# Fitting an antibody to a bacterial DUF4926 protein

The surface this antibody covers is a set of beta strands and their neighbouring loops on a bacterial DUF4926 domain-containing protein. The strands mix hydrophobic side chains with glutamates, while the loops carry several aspartates and a tyrosine.

The target sequence: MSPQEHDGVRLLRPLPQYDLAVGAQGTVVMVYHKPGLPPAYEVEFADDDGLTQALVTLKDEDVEVTWRADT

The starting antibody Fv: VH: QVQLVQSGAEVKKPGSSVKVSCKASGGTFSSYQISWVRQAPGQGLEYLGYINVKRGFTNYNEKFKGRVTITADKSTSTAYMELSSLRSEDTAVYYCARLPISLLSDRYGFDVWGQGTMVTVSS VL: DVVMTQSPLSLPVTLGQPASISCRSSQSLYPEIEARRLNWFQQRPGQSPRRLIYKLSDRASGVPDRFSGSGSGTDFTLKISRVEAEDVGVYYCMQYSDALFTFGQGTKLEIK

Predicted complex (target, then binder):
Amino acid sequence: MSPQEHDGVRLLRPLPQYDLAVGAQGTVVMVYHKPGLPPAYEVEFADDDGLTQALVTLKDEDVEVTWRADT
Amino acid sequence: QVQLVQSGAEVKKPGSSVKVSCKASGGTFSSYQISWVRQAPGQGLEYLGYINVKRGFTNYNEKFKGRVTITADKSTSTAYMELSSLRSEDTAVYYCARLPISLLSDRYGFDVWGQGTMVTVSS
Amino acid sequence: DVVMTQSPLSLPVTLGQPASISCRSSQSLYPEIEARRLNWFQQRPGQSPRRLIYKLSDRASGVPDRFSGSGSGTDFTLKISRVEAEDVGVYYCMQYSDALFTFGQGTKLEIK
């Protein structure tokens, strides 16, 4: 399932530069498509208080959709 | 209103260390991310690293890795930057700055700056 | 590594005239994402920097509406519609990428 804006995702590889482990939960804030390039996702990882811990550009293989709002 | 107040100017010899303090007021310090940026005389701004106070996590600009240590003391609402093995080219004003307390991706830059601390490294 | 290049480095302007400062990043595979991470700072003489613009075009609190930010791809612009005496100082662009904050070299704005 390809990520879409506002999807919840989990991280599939560690990002130690942001203190993020595999399984970290994030929200897709933007999806970028360009012909000839794989899609990219701007993902926000927020702490329990809703403050941004990291804002990261990720690829399909880096994330898995865990939540999506109803259709 | 959030404010960042830094320690006073320092004169140091080459090879020594300096530790600059940055005291926060007017908010919840444990939720802050505090960054350090320096400016050599007549030069531009250069990022050193940051601390996520809540997590105790630090990340450093690779240029300074091994010489810079950033810490925080929640009980005094104070962040610290220590630079070791000082050289004359480390002479600069050192600023602390906060990343905004903001939800999601609508902000990404330093919204509050300390007044700066002049560190002079000379023989 | 991202390199931020500003032009001009020195900008003398007559009071009441417009000013324009350019900033260019060295690369972007996904320019819309990177543009949202662009900021502008003002450093008045003898003062700490202050944030003017974040998220490419959003003015920080207390910044007059004569300041505007724009850009696309790797090319960004700060505009001042009418320069006032208080606008003297050095202007820096900055971009966040891969846990690193990278500043341009600065543009010194002076009144002539």
């Amino acid at each position: 399932m390809s990520p879409q804006e506002h999807d919840g995702v989990r991280l599939l590889r560690p990002l130690p530069q942001y203190d993020l482990a595999v399984g970290a939960q994030g929200t897709v804030v933007m999806v970028y498509h360009k012909p000839g390039l794989p899609p990219a996702y701007e993902v926000e990882f927020a702490d329990d208080d809703g403050l941004t811990q990291a804002l990261v550009t990720l690829k399909d293989e880096d994330v898995e959709v865990t939540w999506r709002a109803d259709t | 209103q959030v404010q960042l107040v830094q320690s006073g100017a320092e004169v140091k010899k080459p090879g020594s260390s300096v530790k600059v303090s940055c005291k926060a007021s007017g908010g919840t310090f444990s939720s802050y991310q505090i960054s350090w940026v320096r400016q050599a005389p007549g030069q531009g701004l250069e990022y050193l690293g940051y601390i996520n106070v809540k997590r105790g996590f630090t990340n450093y600009n690779e240029k300074f890795k091994g010489r810079v240590t950033i810490t925080a003391d929640k009980s005094t609402s104070t962040a610290y930057m220590e630079l070791s093995s000082l050289r004359s080219e480390d002479t600069a004003v050192y600023y602390c700055a906060r990343l905004p307390i903001s939800l999601l991706s609508d902000r990404y830059g330093f919204d509050v700056w300390g007044q700066g601390t002049m560190v002079t490294v000379s023989s | 590594d991202v390199v931020m290049t500003q032009s001009p480095l020195s900008l003398p302007v007559t009071l009441g005239q417009p000013a324009s400062i350019s900033c260019r990043s060295s690369q972007s595979l996904y320019p819309e994402i990177e543009a949202r991470r662009l900021n502008w700072f003002q450093q008045r003489p003898g003062q700490s920097p202050r944030r003017l613009i974040y998220k490419l075009s959003d003015r920080a609190s207390g910044v007059p509406d004569r300041f505007s930010g724009s850009g696309s791809g790797t090319d960004f612009t700060l505009k001042i519609s009418r320069v006032e005496a208080e606008d003297v100082g050095v202007y820096y662009c900055m971009q966040y990428s891969d846990a690193l904050f990278t500043f341009g070299q600065g543009t010194k704005l002076e009144i002539k």

Antibody residues are marked VH or VL and numbered sequentially along each chain, without an antibody numbering scheme. Each variant is compared with the best design so far, called the parent sequence. However believable they look, all structures and binding effects here are computed, not measured.

## 1. VL L29I and VL A35S

In CDR-L1, VL L29 only grazes target L37, and VL A35 has no lasting contact. Swapping both is predicted to be harmless but no better, so the parent sequence stays. VL I29 brushes target K34 and L37, and VL S35 finds no partner. Both probably sit too far toward the edge for such modest changes to matter.

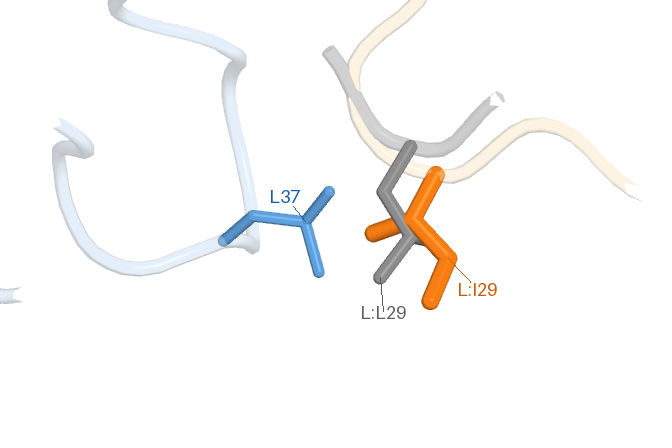
VL L29I beside target L37, with the old side chain gray, the new one orange and the target's residues blue. Each close-up shows one of several predicted models, with close polar atoms joined by dashes; the text counts only contacts that most of the models share.

## 2. VH R55Q and VH F57K

In CDR-H2, VH R55 forms a salt bridge with target D19 and rests against Q53, while VH F57 covers target Q17, Y18 and D19. This pair is predicted to be harmful and is dropped. The variant has no reliable pose to inspect. Giving up a charge pair and an aromatic surface on the same target loop is a plausible cause.

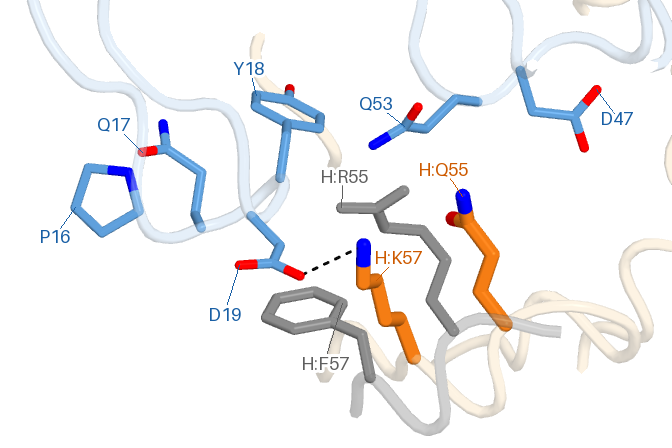
VH R55Q and VH F57K with target P16, Q17, Y18, D19, D47 and Q53.

## 3. VH L103F and VH L104Y

Two CDR-H3 leucines become aromatic. VH L103 skims target E44, G50, L51 and T52, and VH L104 leans on target E44. The predicted effect is neutral, and neither swap is kept. VH Y104 lies against target V29, while VH F103 makes no consistent contact. The rings seem to trade contacts without adding much.

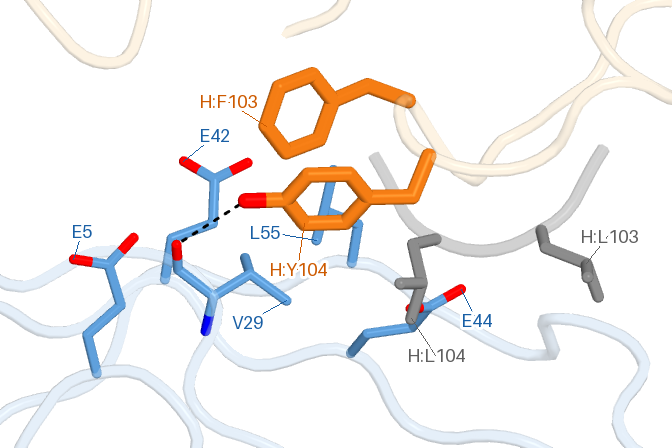
VH L103F and VH L104Y near target V29, E42, E44 and L55, with the old binder laid onto the new pose.

## 4. VH R55Y and VL A99V

VH R55 pairs with target D19. In CDR-L3, VL A99 sits against target Q17 and Y18, with a backbone hydrogen bond to the latter. The swaps are predicted to be harmful, leaving the parent sequence in place. The pose is uncertain, but tyrosine cannot replace arginine's charge, and branched valine may crowd a spot that suits alanine.

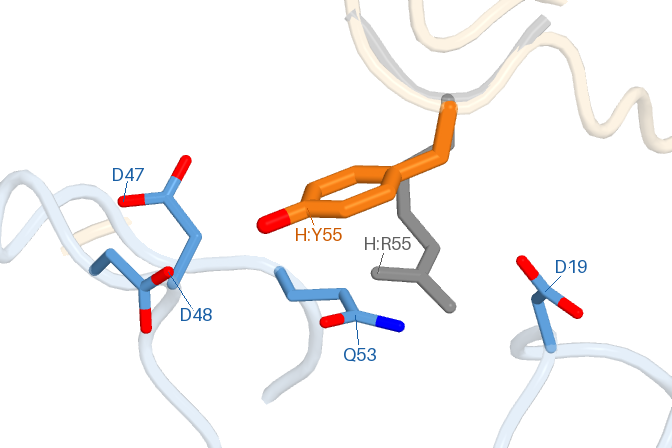
VH R55Y near target D19, D47, D48 and Q53, with the variant laid onto the earlier design's pose.

## 5. VH Y108W and VL E32M

VH Y108 in CDR-H3 rests on target L55, and VL E32 in CDR-L1 lies against target Y32. Predicted to be harmful, the combination is set aside. It enlarges one ring and removes a negative charge, but without a dependable pose, the contacts cannot say which change matters.

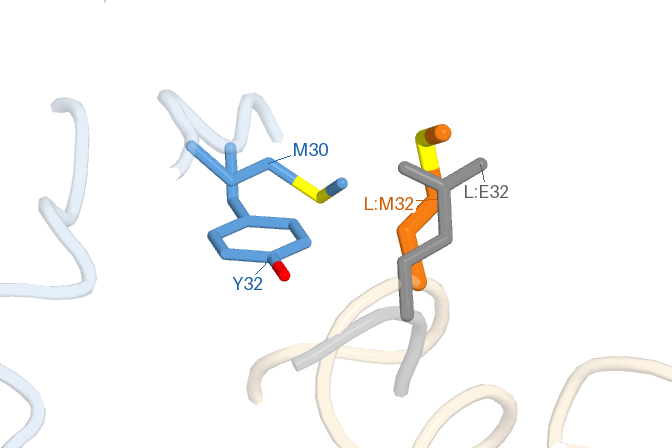
VL E32M beside target M30 and Y32.

## 6. VH L103F and VL R37Y

VH L103 has only glancing contacts around target E44. VL R37 in CDR-L1 makes a salt bridge with target E42 and a hydrogen bond to T57. The exchange is predicted to be harmless, with no gain to carry forward.

VL Y37 hydrogen-bonds to target E42 and presses against it and L55, which may offset the lost charge pair. VH F103 just brushes target E44, and VL D98 loses its hydrogen bond to target Q17.

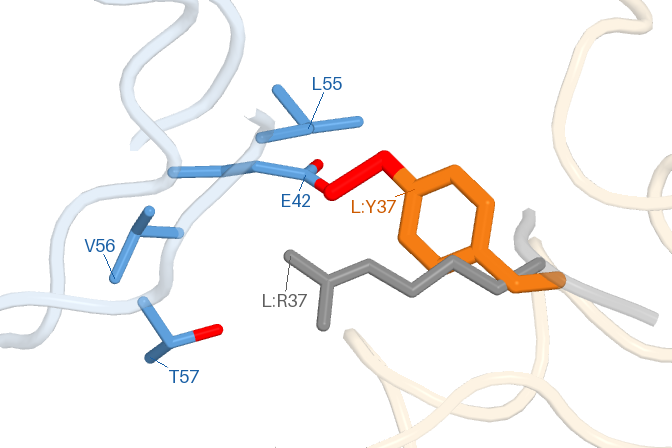
VL R37Y with target E42, L55, V56 and T57.

## 7. VH L104R and VL Y30M

VH L104 touches target E44, and VL Y30 in CDR-L1 covers target A40. Together the swaps are predicted to be harmful, and the parent sequence stands. No trustworthy pose emerges. Arginine near a glutamate looks reasonable, so the missing aromatic ring may be the cost, though this variant cannot separate the two.

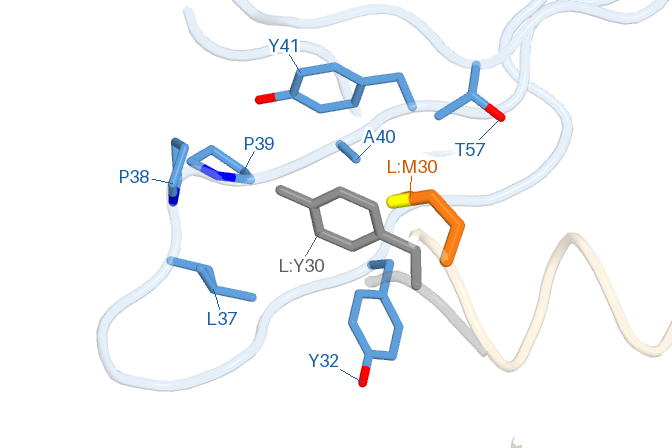
VL Y30M near target Y32, P38, A40 and T57, with the variant laid onto the earlier design's pose.

## 8. VH P100T and VH L104R

Both swaps fall in CDR-H3, where VH P100 has no stable target contact and VH L104 rests on target E44. This variant is predicted to be very helpful and becomes the parent sequence.

VH R104 lies along target V29 and E44, while VH T100 still has no regular partner. VH I101 gains packing against target Q53 and A54, and VH S102 gains a hydrogen bond to target E44. In exchange, VH Y108 leaves target L55, and VL D98 and VL A99 lose contacts with target Q17.

Arginine's long, positively tipped side chain suits a valine beside a glutamate, and removing proline may let the loop settle differently. Since VH L104R also appears in variant 7, it cannot take the credit alone.

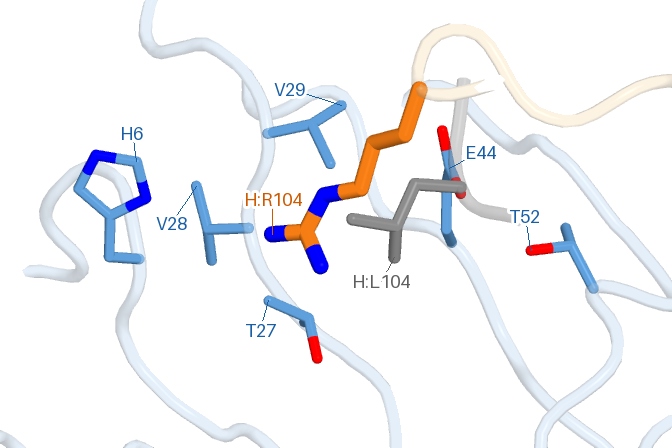
VH L104R with target H6, T27, V28, V29, E44 and T52.

## 9. VH N52H and VH S102H

VH N52 in CDR-H2 grazes target Q53, while VH S102 hydrogen-bonds to target E44 and touches T52. Histidine at both sites is predicted to be very harmful, and the variant is discarded.

VH H52 makes only faint contacts, and VH H102 keeps the bond to target E44. VL Y30 gains contacts with target L37 and P38, but VH I101 leaves target Q53 and VH L103 loses a backbone hydrogen bond to target E44. The added bulk may be nudging CDR-H3 out of place.

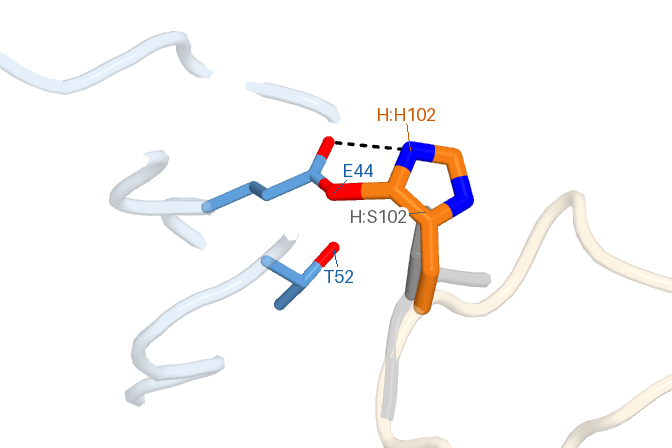
VH S102H beside target E44 and T52.

## 10. VH S102T and VL Y30F

These swaps add a methyl group to VH S102, which bonds to target E44, and remove the hydroxyl from VL Y30, which covers target Y32 and A40. The prediction is that they are harmful, so neither is kept. Both new residues preserve the old contacts, and VL F30 also reaches target T57. The contacts do not explain this result.

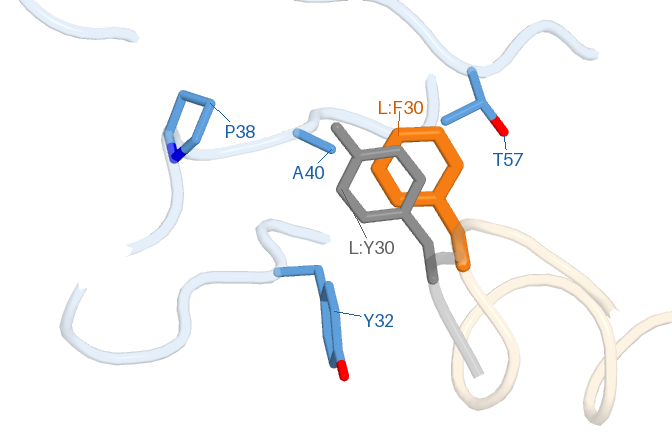
VL Y30F with target Y32, P38, A40 and T57.

## 11. VH R55H and VL A99M

VH R55 holds its salt bridge with target D19, and VL A99 meets target Y18 through packing and a backbone hydrogen bond. Replacing them is predicted to be harmful, and the parent sequence remains.

VH H55 hydrogen-bonds to target D47 instead, while VL M99 keeps the packing but loses the bond. VL Y96 gains a bond to the backbone of target L55, but VH N59 loses one to that of target Q17, and VL R37 slips off target L55. A looser hold on the target's Q17 to D19 loop is a likely cause.

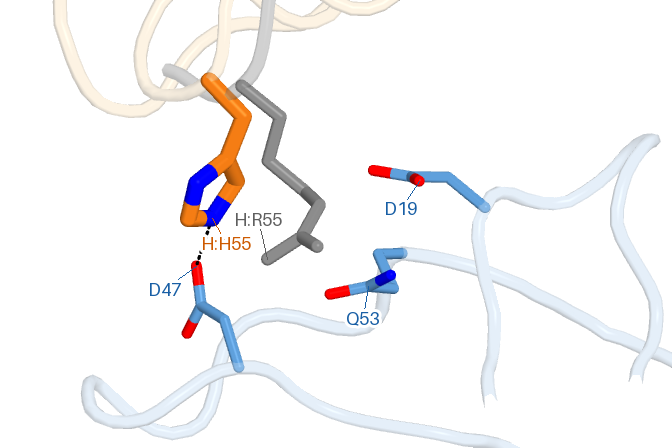
VH R55H near target D19, D47 and Q53.

## 12. VL I33F and VL R37F

In CDR-L1, VL I33 nestles among target M30, Y32 and E42, and VL R37 engages target E42, L55 and T57. The two phenylalanines are predicted to be very harmful and go no further.

VL F33 extends its reach to target V31 and Y41. VL F37 touches target E42 and L55 but makes no polar bonds, and VH L103 loses its backbone bond to target E44. Covering a glutamate without a polar partner may be costly, which would fit the tolerance for hydrogen-bonding tyrosine in variant 6. The bulk of VL F33 could also contribute.

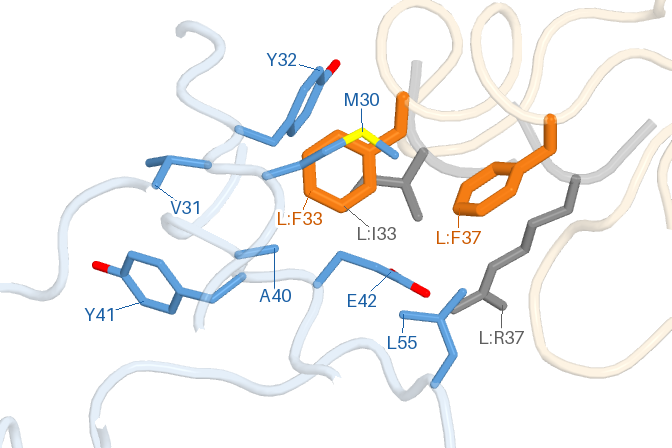
VL I33F and VL R37F with target M30, V31, Y32, Y41, E42 and L55.

## 13. VH I101L and VL S97V

VH I101 sits against target Q53 and A54, while VL S97 in CDR-L3 has no persistent contact. The pair is predicted to be helpful, and both swaps enter the parent sequence. VH L101 only skims target T52 through L55, VL V97 finds no steady partner, and VH N59 loses its bond to the backbone of target Q17. These changes offer no clear reason for the gain.

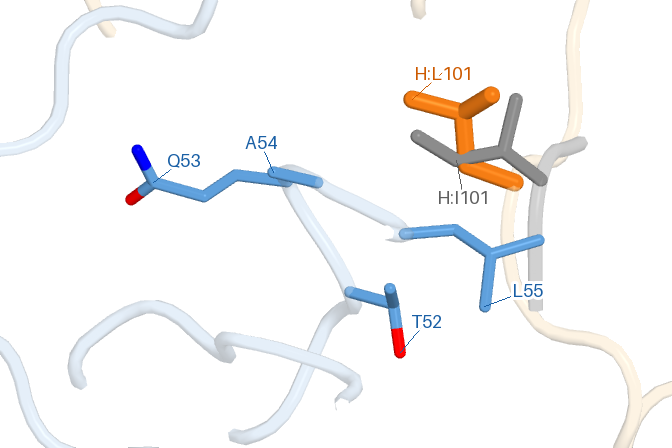
VH I101L alongside target T52, Q53, A54 and L55.

## 14. VH L101V and VH Y108R

VH L101 lightly touches target T52 through L55, and VH Y108 is back against target L55 in this parent sequence. The swaps are predicted to be very harmful and are rejected. With no convincing pose, any reason is tentative: valine shortens one hydrophobic side chain, and arginine may put a charge beside the target's leucine.

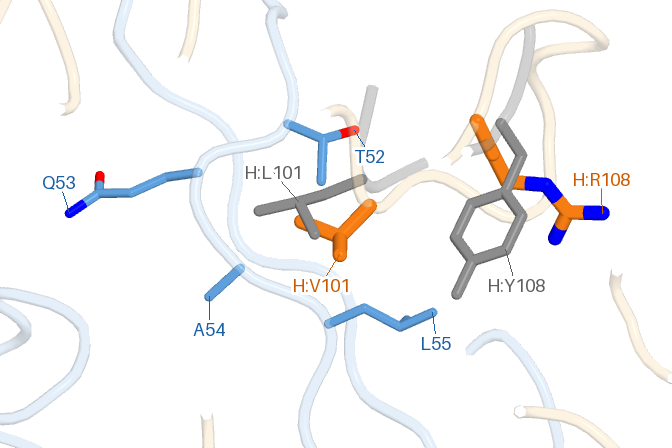
VH L101V and VH Y108R with target T52, Q53, A54 and L55.

## 15. VH R104L and VL A99P

VH R104 rests on target V29 and by now forms a salt bridge with E44. VL A99 has its backbone bond to target Y18. Predicted to be very harmful, this variant leaves the parent sequence unchanged.

VH L104 merely grazes target E44, and VL P99 hardly meets target Y18, although VL D98 picks up packing and a hydrogen bond there. Leucine lacks a charge and proline lacks a backbone NH, so either swap could be responsible.

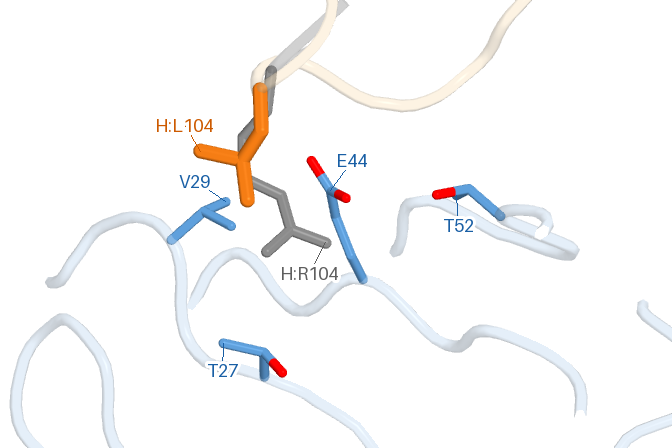
VH R104L near target T27, V29, E44 and T52.

## 16. VH L103S and VH Y108D

VH L103 now lies against target E42 and L55, with a backbone bond to E44, and VH Y108 also covers target L55. The smaller, polar replacements are predicted to be very harmful and are not retained.

VH S103 touches target V29 and L55, but VH D108 has no lasting contact. VL R37 leaves target L55, and VH Q33 loses its bond to the backbone of target T52. Uncovering that leucine and adding an acid near an acidic surface are both plausible causes.

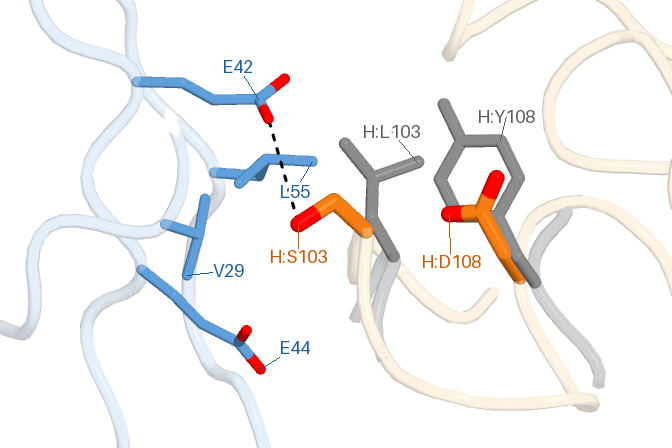
VH L103S and VH Y108D with target V29, E42, E44 and L55.

## 17. VH R55Q and VH F57H

VH R55 pairs with target D19 and touches Q53, while VH F57 covers target Y18 and D19. This combination is predicted to be very harmful, so the parent sequence holds. VH Q55 only brushes target D47 and Q53. VH H57 hydrogen-bonds to target D19 but leaves Y18, and VH K54 loses a salt bridge with target D47. The new bond probably cannot repay the lost charge pairs and aromatic packing.

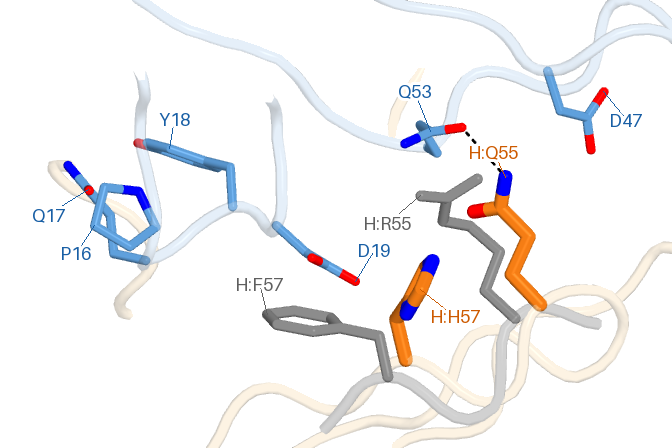
VH R55Q and VH F57H with target P16, Q17, Y18, D19, D47 and Q53.

## What this target wants

The best design is variant 13, which carries VH P100T, VH I101L, VH L104R and VL S97V. It is predicted to be far better than the start, with moderate confidence in the modelled interface.

Its sequence: VH: QVQLVQSGAEVKKPGSSVKVSCKASGGTFSSYQISWVRQAPGQGLEYLGYINVKRGFTNYNEKFKGRVTITADKSTSTAYMELSSLRSEDTAVYYCARLTLSLRSDRYGFDVWGQGTMVTVSS VL: DVVMTQSPLSLPVTLGQPASISCRSSQSLYPEIEARRLNWFQQRPGQSPRRLIYKLSDRASGVPDRFSGSGSGTDFTLKISRVEAEDVGVYYCMQYVDALFTFGQGTKLEIK

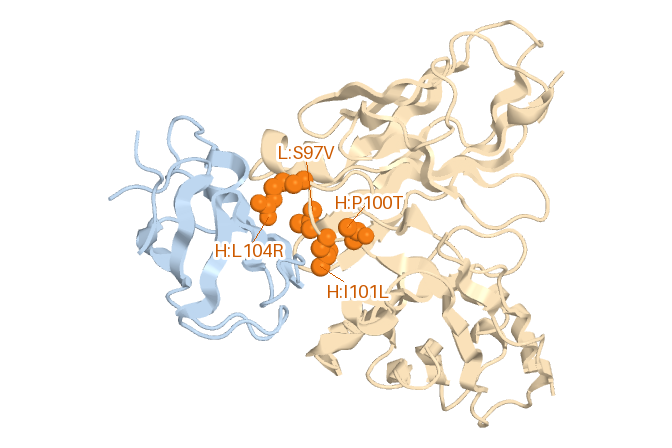
The final complex, with the target pale blue, the binder pale orange and side chains that differ from the start as orange spheres.

Because the swaps come in pairs, lessons about single positions are inferences. The predictions favor positive side chains opposite the target's acids: VH K54 at target D47 and D49, VH R55 at target D19, VH R104 at target E44, and VL R37 at target E42. Hydrogen-bonding tyrosine appears tolerable in place of VL R37.

They also favor hydrophobic or aromatic cover between those charges. VH L103 and VH Y108 shelter target L55, VH F57 lies on target Y18, and VL Y30 and VL I33 meet target Y32 and A40. Small residues seem to suit VH S102 and VL A99, which hydrogen-bond to target E44 and Y18 respectively.

The predictions argue against removing the charge from VH R55 or VH R104, enlarging those two small residues, putting a charge in place of VH Y108, or covering target E42 with rings that cannot hydrogen-bond to it.